Designing a minibinder against a Sphingomonas panacisoli endonuclease

The site on this endonuclease posed a problem of mixed chemistry: exposed hydrophobic side chains lay between an acidic patch and a basic one. A binder had to cover the greasy surface while suiting opposite charges on either side.

Target sequence: MGRTTTMFQLVARAGTVAIVLAGWAGVAFGQALPAPIHVPAPGGEVVLTTVFDKQIYDEDQLSAVRRAGDWLYFSGSVVGASKPIGPDDFEQRLDRVFRLIGDKLCAAGASFADVVAMRSYHAWRNPAFTGTKDEHNAVFDKVRKRYFLAPYPTWTAIGVDQLYASPGLVEIELTAYAPRRRGAGRAQACPK

Starting binder, 63 residues in three helices: DLYDKVEKMLKELGIDMDPDDPELFELINRLKRKMKESGADDEEAEEIIMEKVRKYLEAMAKQ

In silico complex, binder last:
């Protein structure tokens, strides 16, 4: 897939920018690519799983997943809430975010079993969550335990005033150790 | 609110999706930041964001 044009760099003249973006008609934003895109990097690669990952890489100059040797580094994934939500809705959104993280792991030839460290950044005081800090944490614990089986990753959880993405409730950052197999080279079949 | 307009657009397009879908949320947040960096006024920025979001949603609906 060709790179998206540098649409976000254009002077924001609504009609002009919209016309130039028409060049994306053949690639759906936020949809899975036909196959993950691998961009060469010194001692590793960038792995882009979705059209959205590709868009961010091209326009915002950051990688969804960066491999350096045997190690995988993940950009944070955010659970957002543009309107007030309670614990049940938060659980569904968090589970969706973990499933998306699983897709990125799989595209990089890894699984949650390869994760050695998780960092979570919690905007506990964000009024978009209608429950308490304890309810937020209970939901987070419930969902994370569905994905992390033994051996367990390290985990650091801290509160922040706000996330970079607003209004965001929690951001999840992973580091994985996933050695490449010599000669195998095949991508693991990734659940949809 | 921008997300209210996105929700309305989802209904117009017949797409059963949460306006806070994780991938859509990320797209909107990055678009908003780009528009602030460009110096676009609020109306201009919103028009650009909504056009990009519409293209995303239309492409999804064709899958």
């Amino acid at each position: 897939m060709g790179r998206t044009t540098t649409m976000f760099q254009l002077v924001a003249r609504a009609g002009t920018v919209a016309i130039v973006l028409a060049g994306w008609a053949g690639v759906a934003f936020g949809q899975a690519l036909p196959a993950p895109i691998h961009v060469p990097a010194p001692g590793g690669e960038v792995v882009l799983t979705t059209v959205f990952d590709k868009q961010i890489y091209d326009e915002d100059q950051l990688s969804a997943v960066r491999r350096a040797g045997d190690w995988l580094y993940f950009s944070g994934s955010v659970v957002g809430a543009s309107k007030p939500i309670g614990p049940d809705d938060f659980e569904q959104r968090l589970d969706r975010v973990f499933r998306l993280i699983g897709d990125k792991l799989c595209a990089a030839g890894a699984s949650f079993a390869d994760v050695v460290a998780m960092r979570s950044y919690h905007a506990w005081r964000n009024p978009a969550f209608t429950g308490t800090k304890d309810e937020h944490n209970a939901v987070f614990d419930k969902v994370r335990k569905r994905y992390f089986l033994a051996p367990y990753p390290t985990w650091t959880a801290i509160g922040v005033d706000q996330l970079y993405a607003s209004p965001g409730l929690v951001e999840i950052e992973l580091t994985a150790y996933a050695p490449r197999r010599r000669g195998a080279g095949r991508a693991q079949a990734c659940p949809k | 609110d921008l997300y209210d307009k996105v929700e309305k657009m989802l209904k117009e397009l017949g797409i059963d999706m949460d306006p806070d879908d994780p991938e859509l949320f990320e797209l909107i947040n990055r678009l908003k930041r780009k528009m602030k960096e460009s110096g676009a006024d609020d109306e201009e920025a919103e028009e650009i964001i909504m056009e990009k979001v519409r293209k995303y949603l239309e492409a999804m609906a064709k899958q």

All structures and outcomes here were computed, not measured. Each variant was made from the best design so far, called the parent. Swapped residues are the binder's, and the partners they touch are the target's.

1. S38Q+I48M changed Ser38, which had no steady partner, and Ile48, which rested on Val17. Our model suggests that the swaps did not affect recognition of the target. The pose shifted and neither new residue held a contact, so the Val17 contact appeared dispensable.

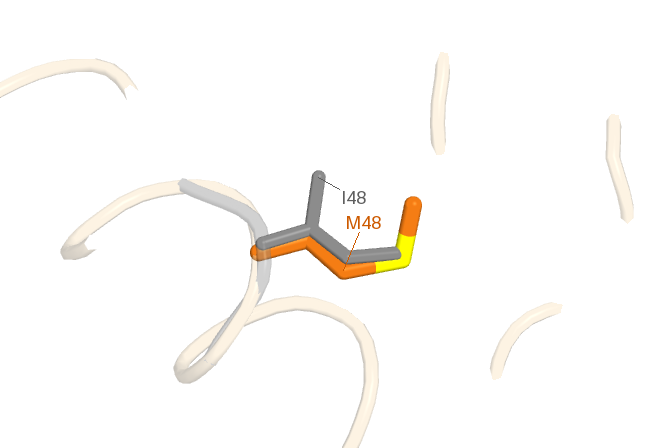
I48M, with the old binder laid onto the new pose and no target residue near enough to draw; close-ups show old side chains gray, new ones orange and target residues blue. In every panel, a dashed line is a polar contact in that particular model; the text counts only contacts that most of the models share.

2. E23L+R30H replaced Glu23, which hydrogen-bonded to Thr50 and touched Leu100, and Arg30, which lay against Ile56 and salt-bridged Asp60. The variant was predicted to be neither stronger nor weaker than the parent. Leu23 met Phe52 and Leu100, while His30 hydrogen-bonded to Glu59 and Asp60, perhaps making up for the lost bonds.

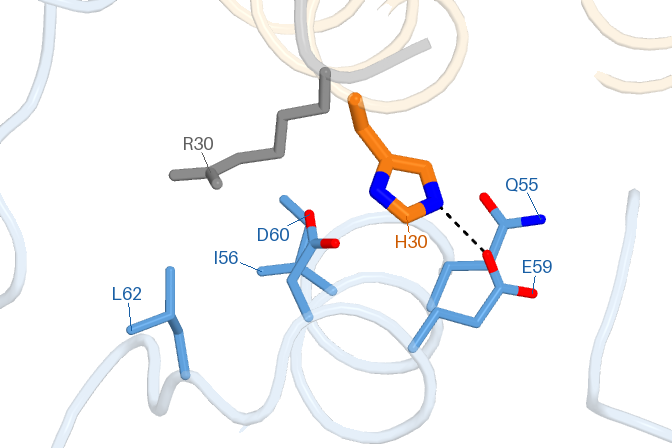
R30H beside target Ile56, Glu59 and Asp60.

3. D20E+M35F lengthened Asp20, which touched Ala81, hydrogen-bonded to Ser82 and salt-bridged Arg93; Met35 had no steady partner. Once these were introduced, predicted binding became neither tighter nor weaker. Glu20 kept the bonds to Ser82 and Arg93, suggesting that either acid could serve. Phe35 found no partner.

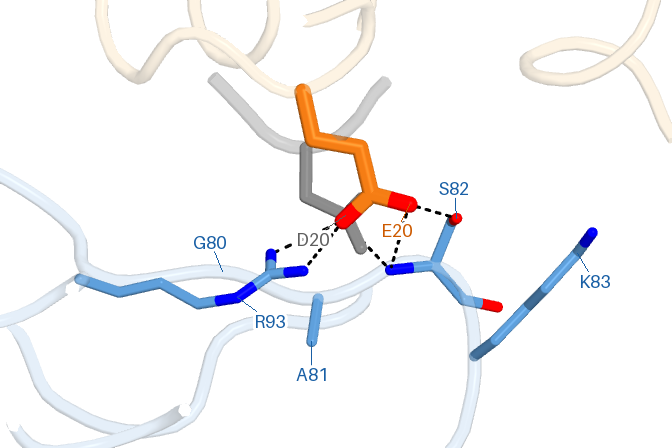
D20E beside target Ala81, Ser82 and Arg93.

4. E47K+I48L reversed the charge of Glu47, which lacked a steady contact, and replaced Ile48 beside Val17. Our model suggests that recognition stayed about the same. Neither new residue engaged the target, so this stretch of helix 3 seemed peripheral.

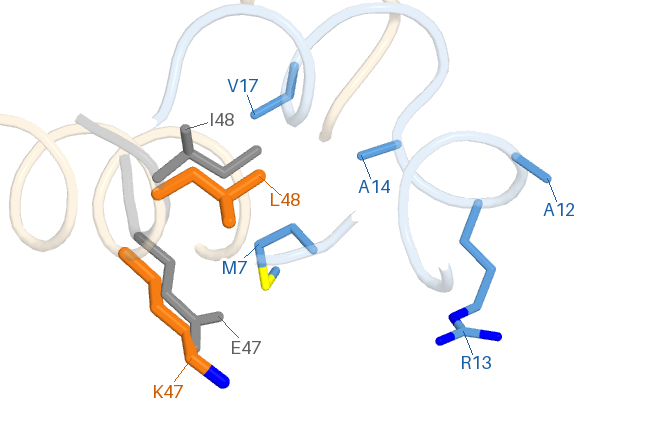
E47K+I48L near target Arg13 and Val17.

5. P22R+E23A+M35I replaced Pro22, nestled against Arg96, Val97 and Leu100, along with Glu23 at Thr50 and the unengaged Met35. The variant was predicted to be a far weaker binder, and no reliable pose emerged. Arginine near the target's Arg96 may have been repelled, though the other swaps could also have contributed.

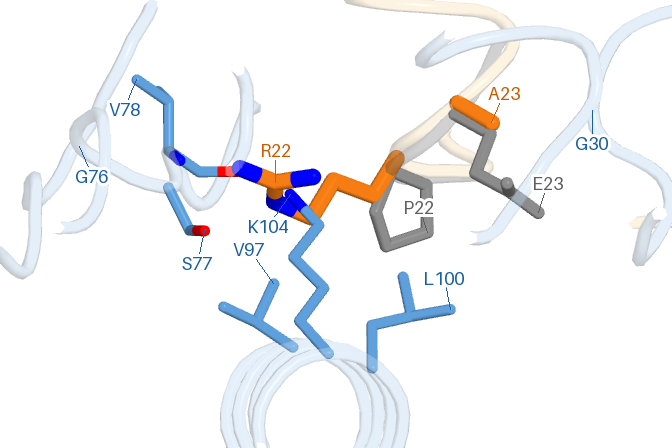
P22R+E23A laid onto the parent's pose, near target Val78, Val97 and Leu100.

6. N29T+K32R changed Asn29, which touched Ala165 and hydrogen-bonded to the Ser166 backbone, and Lys32, which grazed Ser166. With these in place, the binder became tighter in the prediction, and this variant became the parent. Thr29 lay against Ala165 and Ser166, while Arg32 had no steady partner. The pose shifted, bringing binder Tyr56 onto target Val51 and Phe52; that hydrophobic burial may explain the gain.

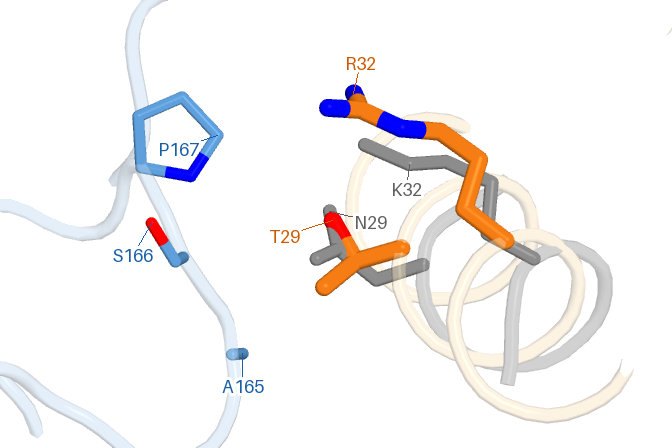
N29T+K32R beside target Ala165, Ser166 and Pro167.

7. E23W+E26F+M60F put aromatics in place of Glu23, at Thr50 and Phe52, Glu26, also at Phe52, and Met60, at Gln31. Our model suggests that they severely hindered recognition. No dependable pose was found. The rings may have crowded the interface, outweighing any relief from removing Glu23's charge near the target's Asp53.

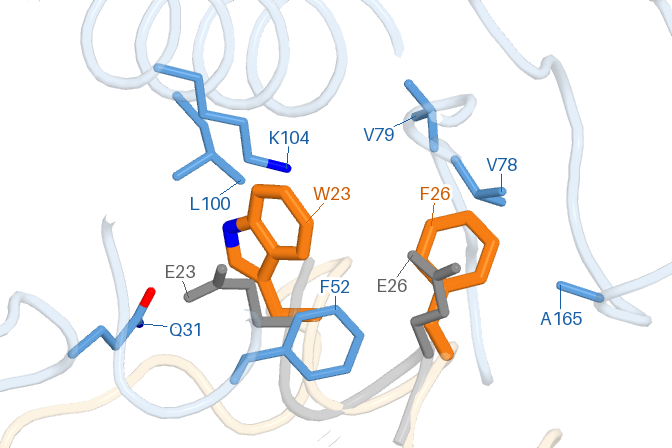
E23W+E26F laid onto the parent's pose, near target Phe52, Val78 and Leu100.

8. P22D+E26Q replaced Pro22, against Arg96, Val97 and Leu100, and Glu26, against Phe52. The variant was the weaker binder in the prediction. Asp22 salt-bridged Arg96 and hydrogen-bonded to the Gly80 backbone but left Leu100, while Gln26 touched Phe52 and Val78. The new bonds possibly failed to repay the cost of placing a charge in a partly greasy spot.

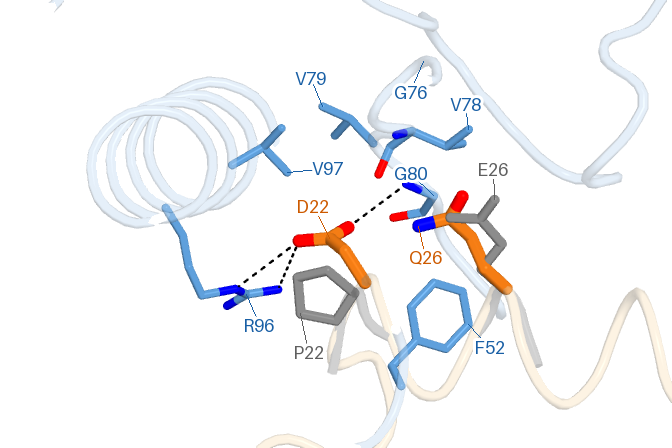
P22D+E26Q among target Phe52, Val78, Gly80 and Arg96.

9. D4S+E23A+R30L removed the charges of Asp4, paired with Lys83, Glu23, bonded to Thr50, and Arg30, paired with Asp60. Once these were introduced, predicted binding became much weaker, without a credible pose. Losing polar anchors on both sides was a plausible cause, but no swap could be singled out.

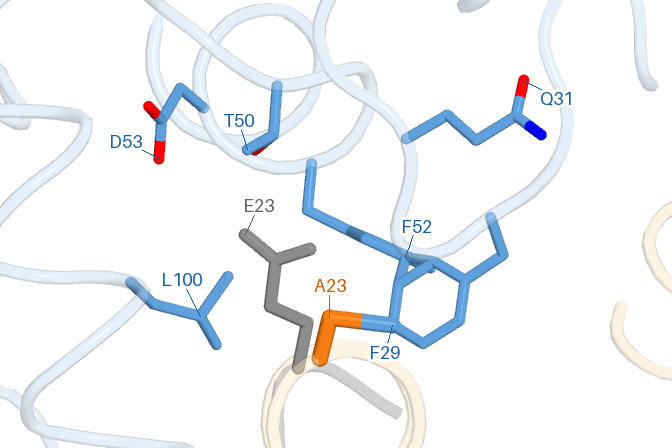
E23A near target Thr50, Phe52 and Asp53.

10. M17F+K34E changed Met17, which had no steady contact, and Lys34, which salt-bridged Asp60. Our model suggests that recognition suffered badly, and it gave no trustworthy pose. Glu34 would have faced the target's Glu59 and Asp60, making repulsion likely, though Phe17 was not tested alone.

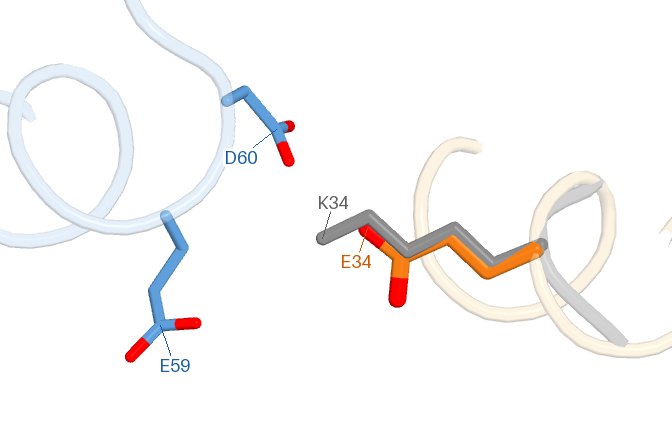
K34E laid onto the parent's pose, beside target Glu59 and Asp60.

11. L27F+K34R enlarged Leu27, which rested on Phe52, and Lys34, the partner of Asp60. The variant was predicted to bind more weakly than the parent. Phe27 reached Phe52 and Gln55, and Arg34 salt-bridged Glu59 as well as Asp60. However, the pose shifted and binder Glu26 left target Phe52, so the extra bulk may have disturbed the fit.

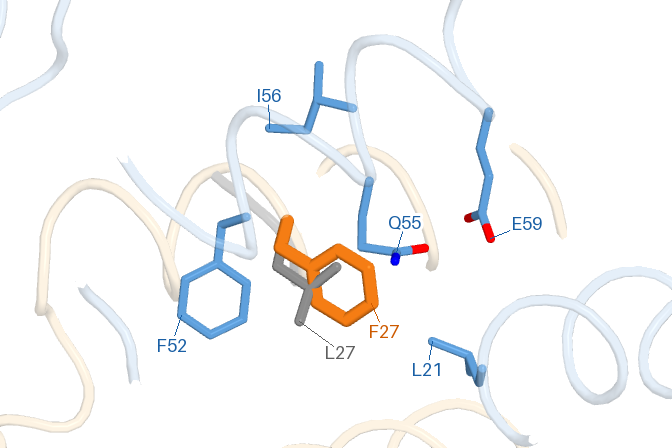
L27F near target Phe52, Gln55 and Ile56, with the old binder laid onto the new pose.

12. F25W+R33H+Y56K replaced Phe25, on Gly80, Ala81 and Pro167; Arg33, which lay on Tyr164 and hydrogen-bonded to its backbone; and Tyr56, on Val51 and Phe52. With these swaps, modelled binding weakened. Trp25 spread further, and His33 still bonded to Tyr164 but no longer to its backbone. Lys56 turned to Gln55, and giving up the ring's hydrophobic contacts may have been costly.

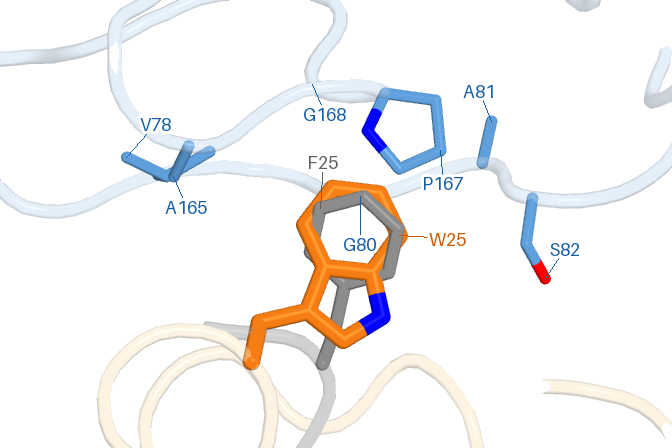
F25W against target Val78, Gly80, Ala81 and Pro167.

13. F25W+R33D again enlarged Phe25 beside Gly80 and Pro167, and put an acid in place of Arg33 at Tyr164. Our model suggests that this greatly hindered recognition, leaving no reliable pose. Since Trp25 had docked in variant 12, suspicion fell on Asp33, whose short carboxylate could not donate a hydrogen bond to the backbone.

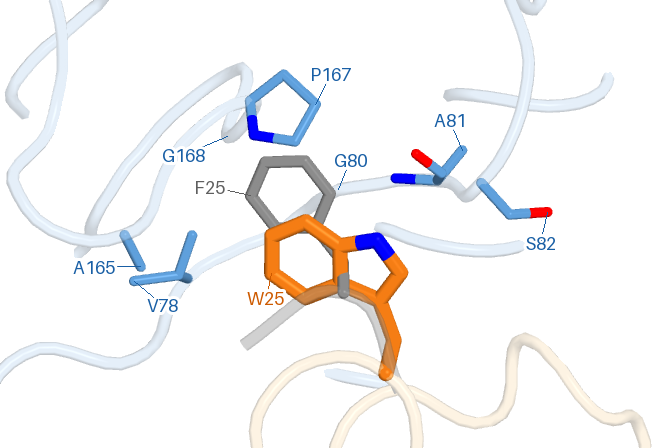
F25W near target Gly80, Ala81 and Pro167.

14. R33K+Y56F made conservative changes to Arg33, at Tyr164, and Tyr56, at Val51 and Phe52. The variant was predicted to be the weaker binder. In a shifted pose, both new side chains only brushed those partners, suggesting that the guanidinium, the hydroxyl or both had helped seat the binder.

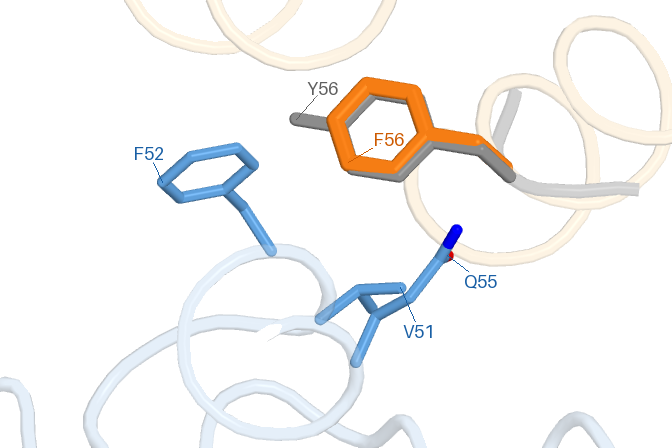
Y56F near target Val51, Phe52 and Gln55, with the old binder laid onto the new pose.

15. D18E+R30F+R33A changed Asp18, paired with Arg96, Arg30, paired with Asp60, and Arg33, bonded to Tyr164. Once these were introduced, predicted binding fell sharply and no pose was convincing. Neither phenylalanine nor alanine could supply the arginines' polar bonds, which was the likeliest explanation.

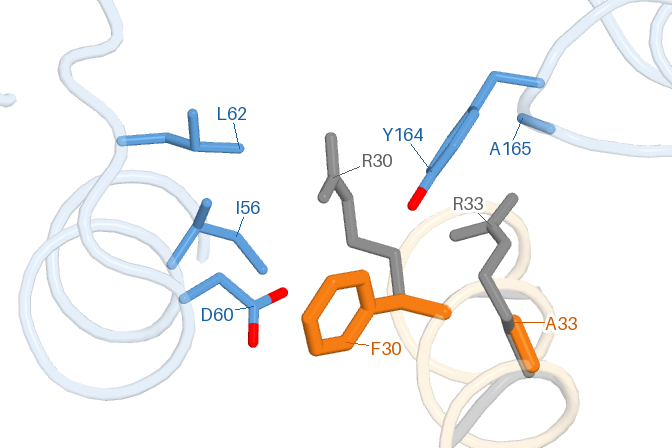
R30F+R33A laid onto the parent's pose, near target Asp60 and Tyr164.

16. Y3F+Q63L made two residues less polar: Tyr3, against Ser82, and Gln63, against Pro34 and Val51. Our model suggests that this enhanced recognition, and the variant became the parent. Phe3 added Pro167, Leu63 added Leu33, and binder Arg32 gained a hydrogen bond to the target's Ser166 backbone. Nonpolar side chains probably suited these largely nonpolar neighbors.

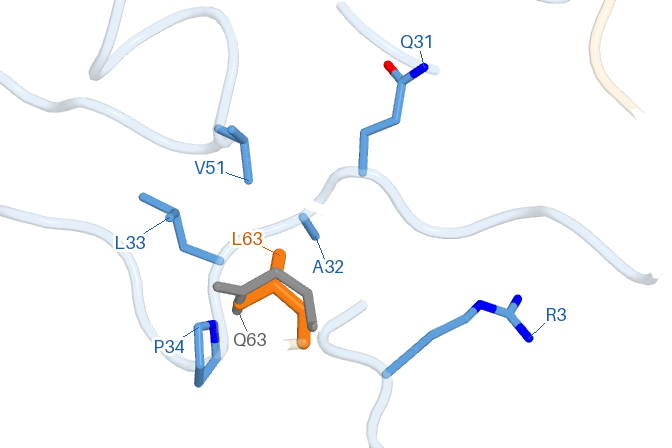
Q63L near target Leu33, Pro34 and Val51, with the old binder laid onto the new pose.

17. L2I+I15A+M60V changed Leu2 and Ile15, neither in steady contact, and Met60, which touched Gln31 and Val51. The variant was predicted to be the stronger binder and was carried forward. Ile2 stayed unengaged, Ala15 and Val60 met Phe29, and Leu63 left its earlier partners. Backbone hydrogen bonds joined binder Val60 to target Gly30 and binder Leu13 to target Ala25. Smaller side chains may have let this target loop settle closer.

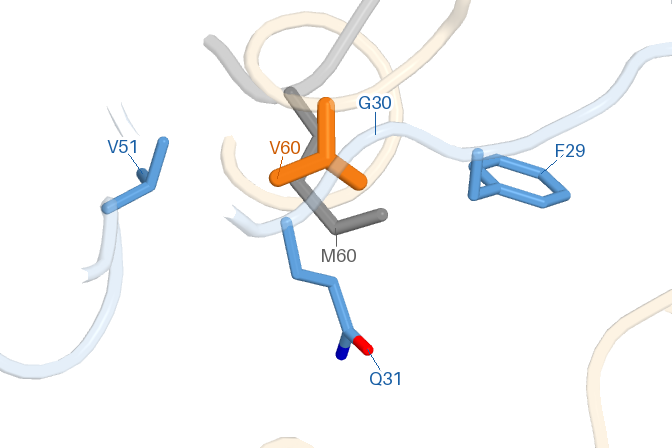
M60V against target Phe29, Gly30, Gln31 and Val51.

18. K8A+D41S+V53A shortened Lys8, Asp41 and Val53, none of which steadily touched the target. With these in place, predicted binding became weaker. The new residues made no contacts either, but binder Leu13 lost its bond to target Ala25, and binder Leu57 left target Trp24. The effect seemed indirect, perhaps through altered packing within the binder.

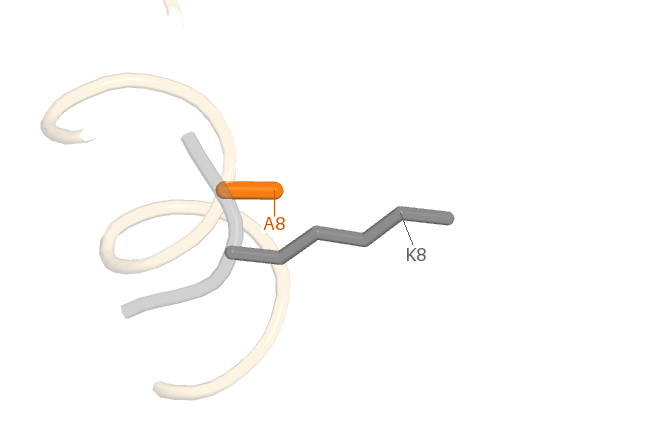
K8A, with no target residue near enough to draw.

The best design was variant 17, carrying L2I+Y3F+I15A+N29T+K32R+M60V+Q63L. It was predicted to bind far better than the start, with a confidently modelled interface.

Final sequence: DIFDKVEKMLKELGADMDPDDPELFELITRLRRKMKESGADDEEAEEIIMEKVRKYLEAVAKL

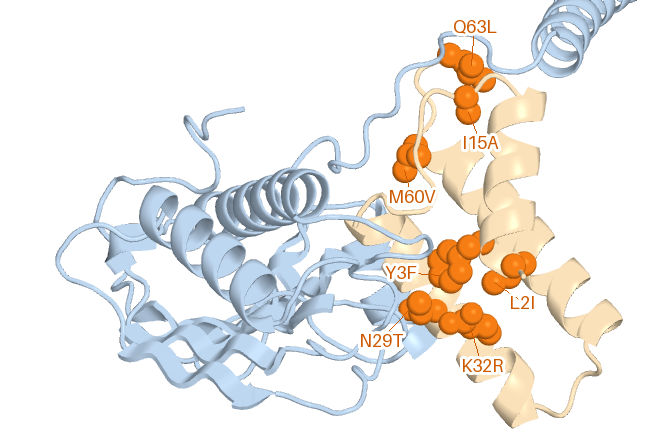
The final complex, with the target pale blue, the binder pale orange and side chains that differ from the start as orange spheres.

The predictions favored a hydrophobic center, though swaps always came in groups, leaving individual preferences inferred. Binder Pro22 sat on target Val97, Phe25 on target Val78 and Pro167, and Leu27 and Tyr56 on target Phe52. Toward the edges, the favored designs had nonpolar residues at binder positions 3 and 63, threonine at 29, and compact Ala15 and Val60 against the target's Phe29 loop.

Around that center, the predictions favored matched charges and backbone bonds. Binder Glu7 and an acid at 20 faced target Lys83 and Arg93, while binder Arg30 and Lys34 faced target Asp60, with histidine tolerated at 30. Binder Arg32 and Arg33 bonded to the target backbone at Ser166 and Tyr164. They disfavored variants that put a charge at binder position 22, an acid at 34, larger aromatics in the center, or any tested substitute for Arg33 or Tyr56.